Side-chain replacements in a minibinder against a Bacillus cereus group DUF4183 protein

The starting design was a 77-residue minibinder that laid its strands across those of its target, a DUF4183 domain-containing protein from the Bacillus cereus group. All structures here were computed, so every effect on binding is a prediction rather than a measurement.

Target sequence: MIKKWNDCDPKRPLNIIYPSFYRVSNFMYHTIAKEKKYRYTNEDALAEYNSSTILSPHEVSYFNLFVNGVIQPLNTYTINKGELIFLTENFPIIHTPITLQFIIIS

Starting binder sequence: GEKFKLEQYRAKDGSQFFKDEDGNYFYIVFEDGKIKIYRIPKSKVEEYLNKDLDISDEIYEYLKQNPDAELPVYDED

Co-folded model of the target and the binder:
């Protein structure tokens, strides 16, 4: 696996043979819980929070789900491109903030 | 750069550890809108994942004693 770098730390010379710099992109999808709803899509994104779309799990290094600021176990939800589905017995409480964080490291 | 696929592990206090395809382990934190990445030995990650208590002080002491663990991350801002 060959690693490459983009624009580097300005205090360090470029070295295409031995890359030591990582680029991190952070995208956050924001929505709010609605009554009796387990499935959320890009149509539910809160534009006032500059929400991203829901990225595919295959396009990111990792992701986290926060419900009311509390990180959720990975087995309590599933993600597909444009789609978040809660797998818990109970739906999130109405008006609760929901955030998906997508991190891409390259 | 090429995207890194990471296997995600979570300690009982919510601390997040990650493993790449080559078996390298990382501690990754999100602070003030920025990501910091630290390379951590496998034995330390296994130790931390088995603890029942908050490991934040132990991680902090390890990182303080091992300043080369931090990997450089491009700051877009």
């Amino acid at each position: 696996m060959i690693k490459k770098w983009n624009d580097c730390d300005p205090k360090r010379p470029l070295n295409i043979i031995y890359p030591s710099f990582y680029r991190v992109s952070n995208f956050m999808y924001h929505t709010i819980a609605k009554e009796k709803k387990y499935r959320y899509t890009n149509e539910d994104a809160l534009a006032e929070y500059n929400s991203s779309t829901i990225l595919s799990p295959h396009e990111v290094s990792y992701f986290n789900l926060f419900v009311n600021g509390v990180i959720q176990p990975l087995n309590t939800y599933t993600i597909n491109k444009g789609e978040l589905i809660f797998l818990t017995e109970n739906f999130p409480i109405i008006h609760t903030p929901i955030t998906l964080q997508f991190i891409i490291i390259s | 750069g090429e995207k890194f696929k990471l296997e995600q592990y979570r300690a009982k206090d919510g601390s997040q550890f990650f493993k790449d395809e080559d078996g390298n382990y990382f501690y990754i934190v999100f602070e003030d809108g920025k990501i910091k990445i630290y390379r951590i030995p496998k034995s330390k990650v296994e130790e931390y994942l088995n603890k029942d208590l908050d490991i934040s002080d132990e991680i902090y002491e390890y990182l303080k004693q091992n300043p080369d663990a931090e990997l450089p991350v491009y700051d877009e801002d």

The binder made backbone hydrogen bonds near both ends, from Phe4 to target Ser61 and Ile105, and from Tyr74 to target Tyr22. In between, its Phe18 and Ile28 rested on target Tyr62, while Phe30, Ile35 and Ile37 covered a largely nonpolar surface including target Val24, Met28, Ile103 and Ile105. Binder Gln8, Arg10 and Gln16 each hydrogen-bonded to target Asn64. Every replacement was made in the binder, on the current lead at the time.

1. Changing glutamine 16 to glutamate was predicted to weaken binding. Gln16, on the second strand, had hydrogen-bonded to target Asn64. Glutamate has a similar shape but is charged and cannot donate a hydrogen bond, which may have suited that site poorly, although the variant could not be placed reliably. The starting design remained the current lead.

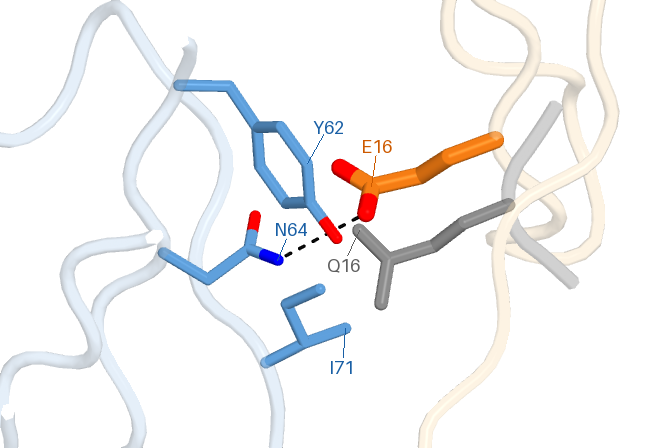
Glutamine 16 to glutamate, with the old side chain in gray, the new one in orange, and target Tyr62, Asn64 and Ile71 in blue. Each close-up shows one of several predicted models, with close polar atoms joined by dashes; some don't hold up in repeat predictions, and the text doesn't count them.

2. Glycine 1 to methionine, with glutamate 2 to arginine, left predicted affinity about the same. Met1 reached target Arg23 and Ser106, whereas Arg2, like the glutamate, only grazed target Ile105 and Ser106. Binder Leu6 gained contacts with target Ser61 and Tyr62, and Gln8 lost target Leu74. These changes brought no net advantage, and the pair was not kept.

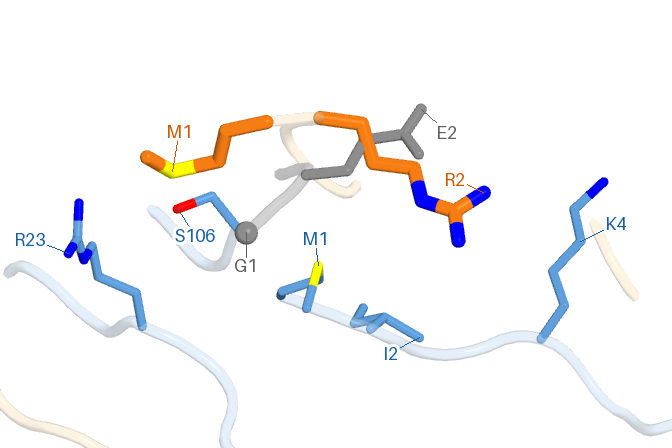
Glycine 1 to methionine and glutamate 2 to arginine, with target Met1, Ile2, Lys4, Arg23 and Ser106.

3. Isoleucine 35 to methionine was expected to make little difference to affinity. Ile35, on the fourth strand, had lain against target Val24 and Ile103. Another hydrophobic side chain might serve there, but the variant's pose was too uncertain to show what methionine did. Isoleucine stayed.

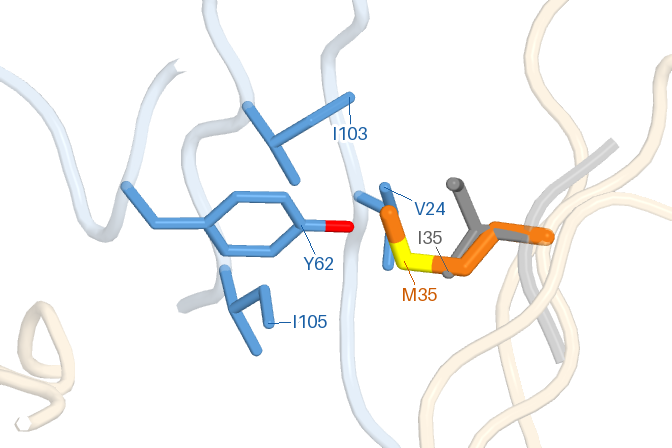
Isoleucine 35 to methionine, overlaid on the earlier design's pose, with target Val24, Tyr62, Ile103 and Ile105.

4. With glutamate 2 to methionine and glutamine 8 to glutamate, predicted binding was essentially unchanged. Position 2 still only brushed the target. Glu8 lost the glutamine's hydrogen bond to target Asn64 and most of its contact with target Leu74, suggesting that neither was essential. Neither replacement was retained.

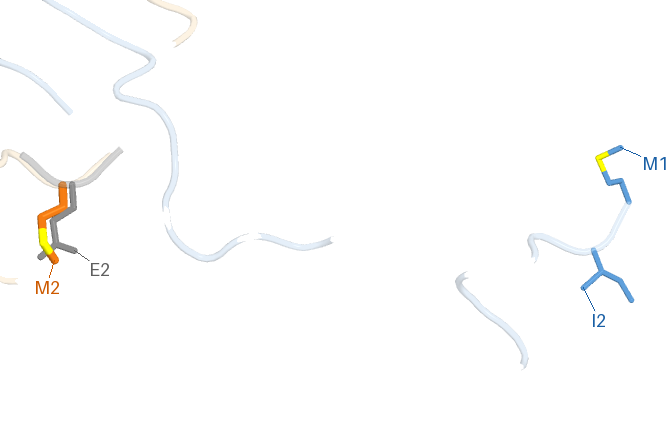
Glutamate 2 to methionine, near target Met1 and Ile2.

5. Phenylalanine 4 to leucine, together with aspartate 77 to asparagine, was predicted to strengthen binding greatly. Leu4 preserved the backbone hydrogen bonds and the packing against target Ile105, while exchanging target Ser106 for Tyr22. Asp77 had made no lasting contact, but Asn77 settled against target Ser25 and Asn26 and hydrogen-bonded to the latter's backbone. The pose shifted, with binder Glu76 gaining a backbone pairing with target Val24 and Gln8 losing target Leu74. Both ends may have been seated better, though this variant could not apportion the credit. It became the current lead.

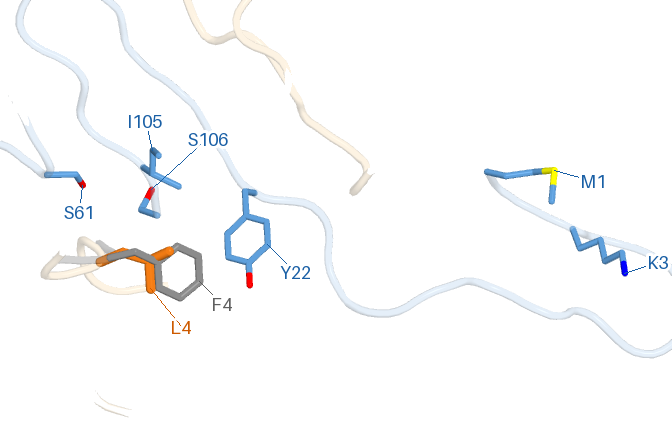
Phenylalanine 4 to leucine, with target residues including Tyr22, Ser61, Ile105 and Ser106.

6. Phenylalanine 18 to isoleucine was expected to reduce affinity sharply. The ring of Phe18, on the second strand, had rested against target Tyr62, and a shorter, branched side chain probably could not supply the same broad face. No dependable pose emerged to confirm this, and Phe18 was retained.

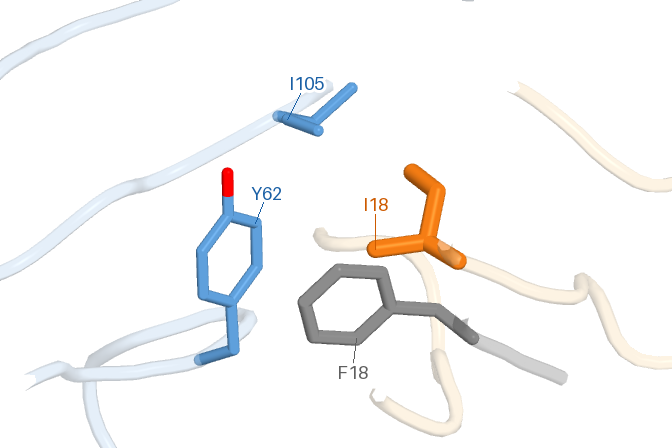
Phenylalanine 18 to isoleucine, beside target Tyr62 and Ile105.

7. Arginine 10 to asparagine and isoleucine 28 to tryptophan were together predicted to weaken binding severely. Arg10 had stretched along target Ile71 and Leu74, hydrogen-bonding to target Asn64 and the Gln72 backbone, while Ile28 had touched target Tyr62. Asparagine may have been too short, or tryptophan too bulky. With both changed and the pose uncertain, the cause stayed open, and the variant was dropped.

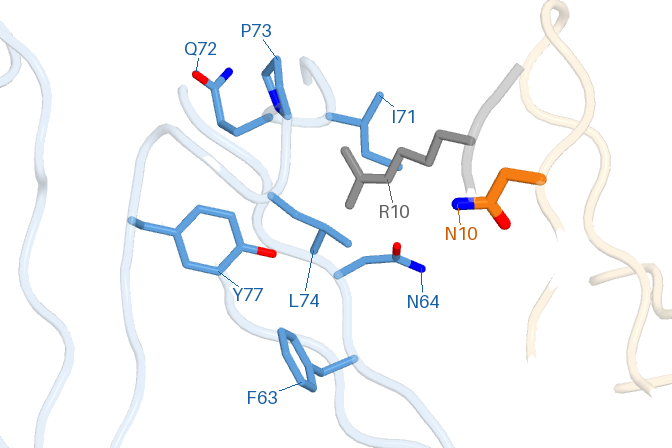
Arginine 10 to asparagine, with target residues including Asn64, Ile71, Gln72 and Leu74.

8. Combining phenylalanine 30 to tryptophan with isoleucine 37 to valine was expected to reduce affinity greatly. Trp30 still met target Met28, as phenylalanine had, but Val37, a carbon smaller than isoleucine, no longer reached target Ile105. A gap in the hydrophobic packing was a plausible cause, although the larger ring could also have fitted poorly. The current lead stood.

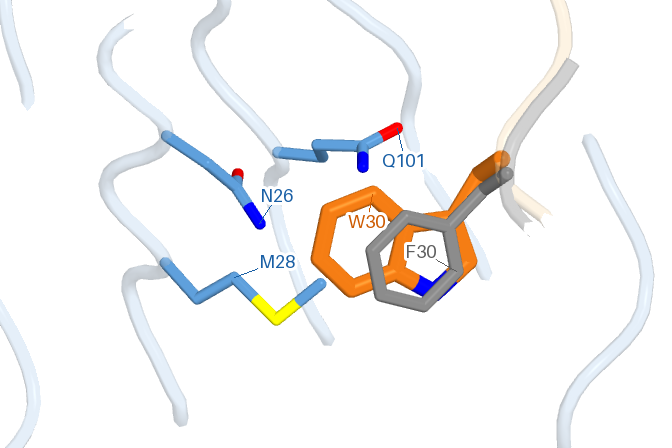
Phenylalanine 30 to tryptophan, with target Asn26, Met28 and Gln101.

9. Leucine 71 to tyrosine was predicted to strengthen binding. This loop position contacted target Tyr22 both before and after, but with tyrosine present, binder Phe26 and Ile37 also closed against that residue. The new ring seemed to help gather a fuller pocket around target Tyr22, so its benefit may have been partly indirect. This variant became the current lead.

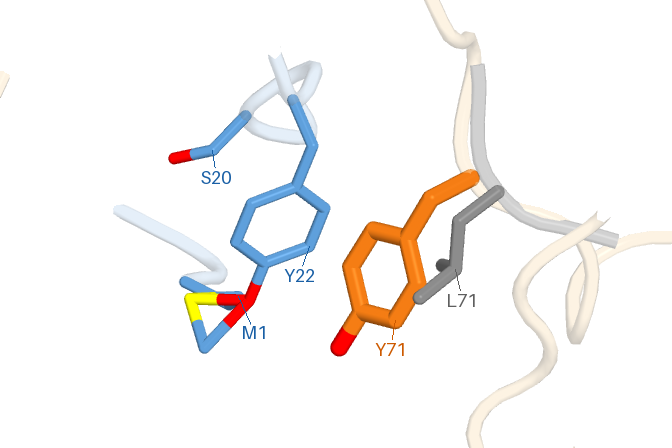
Leucine 71 to tyrosine, with target Met1, Ser20 and Tyr22.

10. Returning asparagine 77 to aspartate was expected to reduce affinity. The packing against target Ser25 and Asn26 disappeared, along with the hydrogen bond to the latter's backbone. An amide can donate to a backbone carbonyl where a carboxylate cannot, which may explain the difference. This isolated a contribution from Asn77, which was kept, without settling what Leu4 had added.

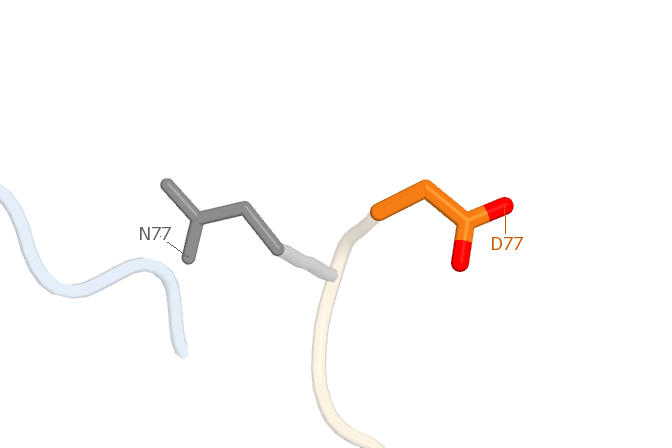
Asparagine 77 to aspartate, with the earlier binder overlaid on the new pose and no target residue near enough to draw.

11. Phenylalanine 18 to isoleucine, this time with phenylalanine 26 to tyrosine, was predicted to weaken binding greatly. The original rings had contacted target Tyr62 and Tyr22, respectively, and the variant had no trustworthy pose. Since Ile18 alone had been very costly in variant 6, little could be inferred about the added hydroxyl at position 26. Both phenylalanines stayed.

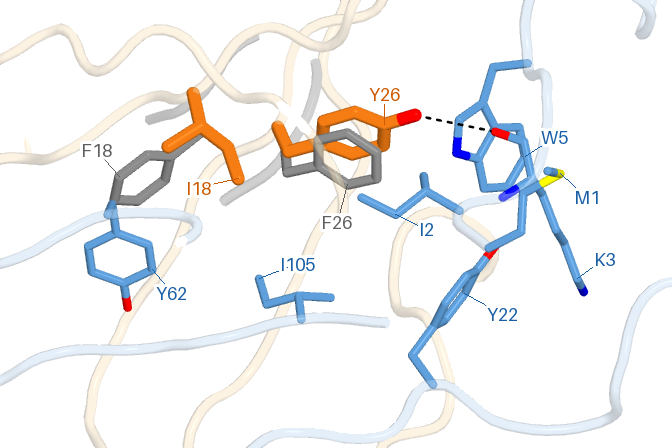
Phenylalanine 18 to isoleucine and phenylalanine 26 to tyrosine, with target residues including Tyr22, Tyr62 and Ile105.

12. Glutamine 8 to arginine was expected to reduce affinity. Arg8 maintained the current lead's contact with target Leu74 and added hydrogen bonds to target Asn64 and the Phe63 backbone. However, binder Arg10 lost its hold on target Asn64 and Ile71, and Lys3 lost its bond to the target His58 backbone. The neighbouring arginines may have competed for one polar site, making the new bonds a poor exchange. Glutamine was retained.

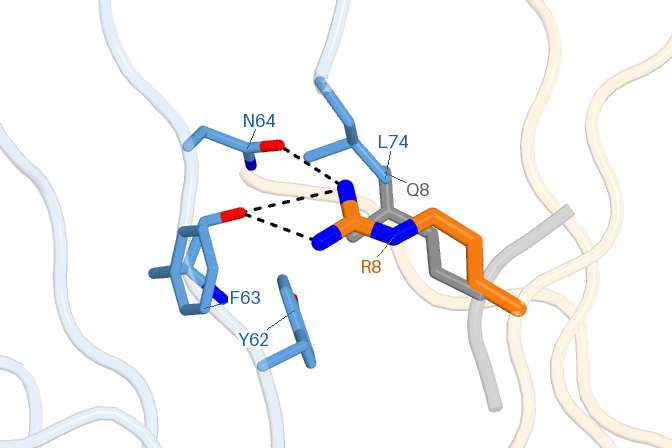
Glutamine 8 to arginine, with target Tyr62, Phe63, Asn64 and Leu74.

13. Proline 72 to valine, paired with asparagine 77 to histidine, had no appreciable effect on predicted binding. Val72 reproduced proline's contact with target Phe21 and its backbone bond to target Tyr22. His77 held on to target Ser25 but lost Asn26. Being largely uncharged, histidine may have been more acceptable than aspartate, though valine could have masked a cost. The pair was not adopted.

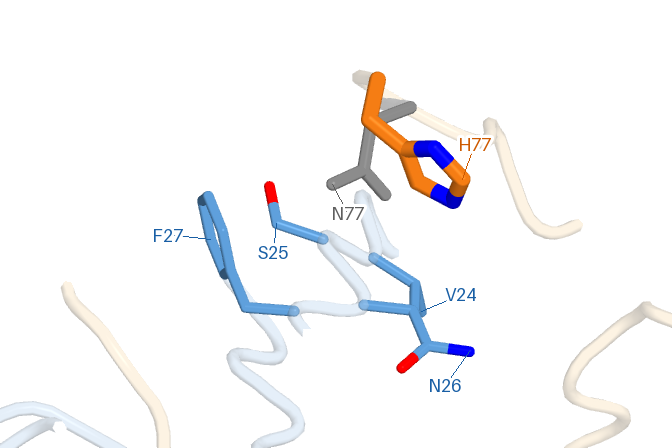
Asparagine 77 to histidine, alongside target Val24, Ser25, Asn26 and Phe27.

14. After changing glycine 1 to glutamate, expected affinity was much as before. Glycine had only skimmed target Ser106, and glutamate found no stable partner, consistent with an amino terminus that contributed little. The current lead was unchanged.

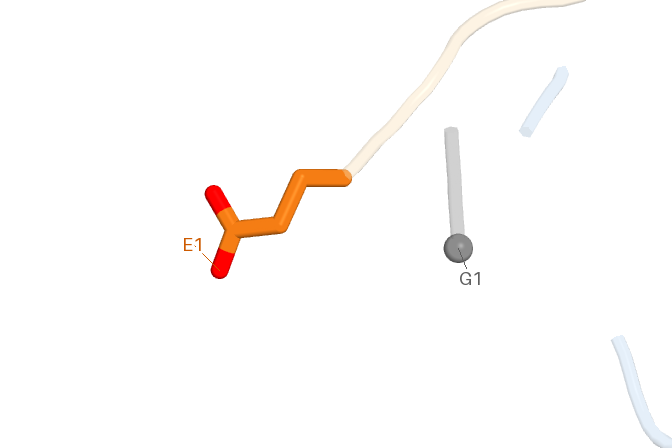
Glycine 1 to glutamate, with no target residue close enough to appear.

15. Lysine 3 to leucine and aspartate 75 to leucine were together expected to enhance affinity. Leu3 gave up lysine's bond to the target His58 backbone and its contact with target Ile104, lying against target Glu59, Val60 and Ser61. On the fifth strand, Leu75 packed against target Val24, which aspartate had scarcely reached. Binder Phe30 also gained target Asn26 and took over target Ile103 from binder Ile35. Offering a valine a nonpolar neighbour in place of a charge made chemical sense, but neither replacement was tested alone. Both were carried forward in the current lead.

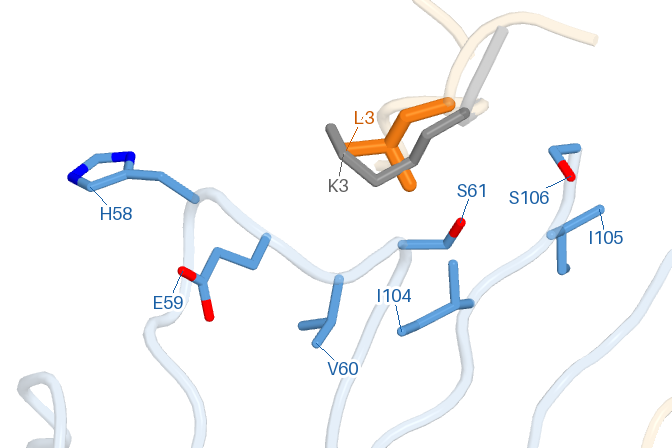
Lysine 3 to leucine, with target residues including His58, Glu59, Val60, Ser61 and Ile104.

16. Leucine 6 to arginine was predicted to weaken binding drastically. Leu6, on the first strand, had sat against target Ser61, whereas arginine made no persistent contact and the binder shifted. Leu3 slid from target Glu59 and Val60 to Tyr62, and Leu4 lost target Tyr22. New backbone bonds from binder Gly14 to target Tyr62 and Asn64 did not compensate. The original arrangement probably could not accommodate a long, charged side chain here, and leucine stayed.

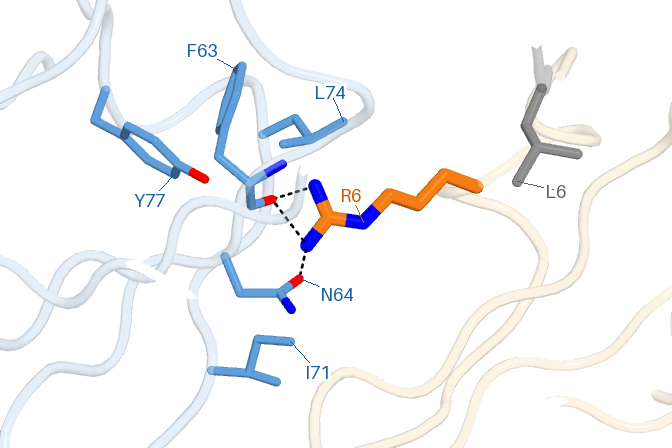
Leucine 6 to arginine, with the earlier binder overlaid on the new pose, near target Phe63, Asn64, Ile71, Leu74 and Tyr77.

17. Tyrosine 74 to leucine left computed affinity roughly level. The side chain traded target Phe21 for Arg23, and binder Arg10 lost target Leu74, but the backbone bonds from position 74 to target Tyr22 and Val24 survived. Strand pairing apparently mattered more here than the ring. The replacement was not kept.

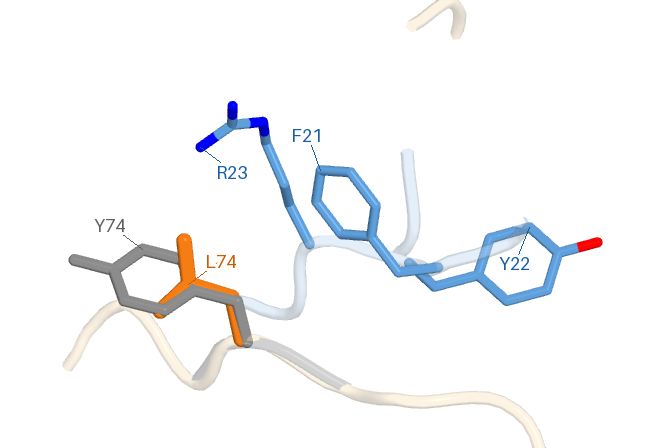
Tyrosine 74 to leucine, with target Phe21, Tyr22 and Arg23.

18. Phenylalanine 30 to threonine, with glutamate 76 to phenylalanine, was expected to reduce affinity steeply. The small Thr30 lost all of the ring's contacts with target Asn26, Met28 and Ile103. Phe76 kept the contact with target Arg23 and the backbone pairing with target Val24, but lost glutamate's packing on that valine and its hydrogen bond to target Ser25. Uncovering the hydrophobic patch was a likely cost, though either replacement could have contributed. The current lead held.

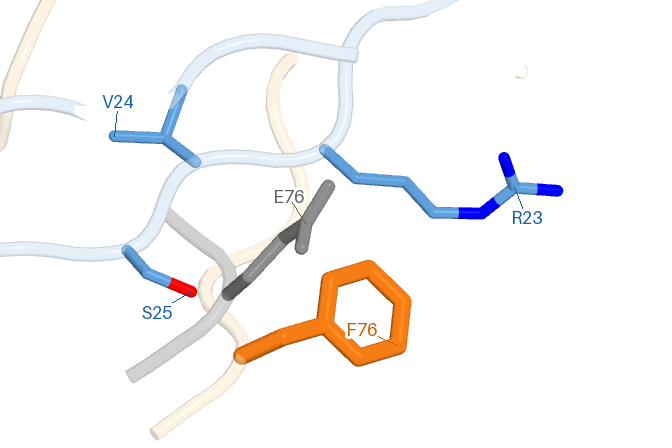
Glutamate 76 to phenylalanine, with target Arg23, Val24 and Ser25.

The best design overall was variant 15, which differed from the start by Leu3, Leu4, Tyr71, Leu75 and Asn77. Its interface was modelled with confidence, and it was predicted to bind far more strongly than the starting design.

Final binder sequence: GELLKLEQYRAKDGSQFFKDEDGNYFYIVFEDGKIKIYRIPKSKVEEYLNKDLDISDEIYEYLKQNPDAEYPVYLEN

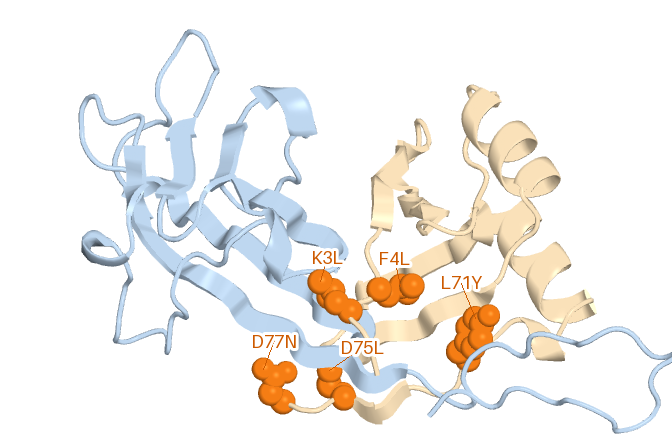
The whole final complex, with the target in pale blue, the binder in pale orange and the side chains that differ from the start as orange spheres.

Taken together, the predictions favored a binder held by backbone hydrogen bonds at both ends, through position 4 to target Ser61 and Ile105, and through positions 72, 74 and 76 to target Tyr22 and Val24. Between these anchors they favored closely fitted nonpolar side chains: Phe18 on target Tyr62, Leu6 on target Ser61, and Tyr71 with Phe26 and Ile37 around target Tyr22. The support for leucines at 3, 4 and 75, and for keeping Ile28, Phe30 and Ile37, came only from paired replacements. The preferred polar groups were Gln16 and probably Arg10 at target Asn64, and a neutral amide at 77 beside target Asn26.

The predictions disfavored acids at binder positions 16 and 77, arginine at 6 or 8, and loss of the ring at 18, as well as the combinations that resized residues 28, 30 and 37. Positions 1 and 2 and the side chains at 72 and 74 tolerated the replacements tried. Added contacts tended to improve predicted affinity only when the existing hydrophobic packing and the bonds around target Asn64 were largely preserved.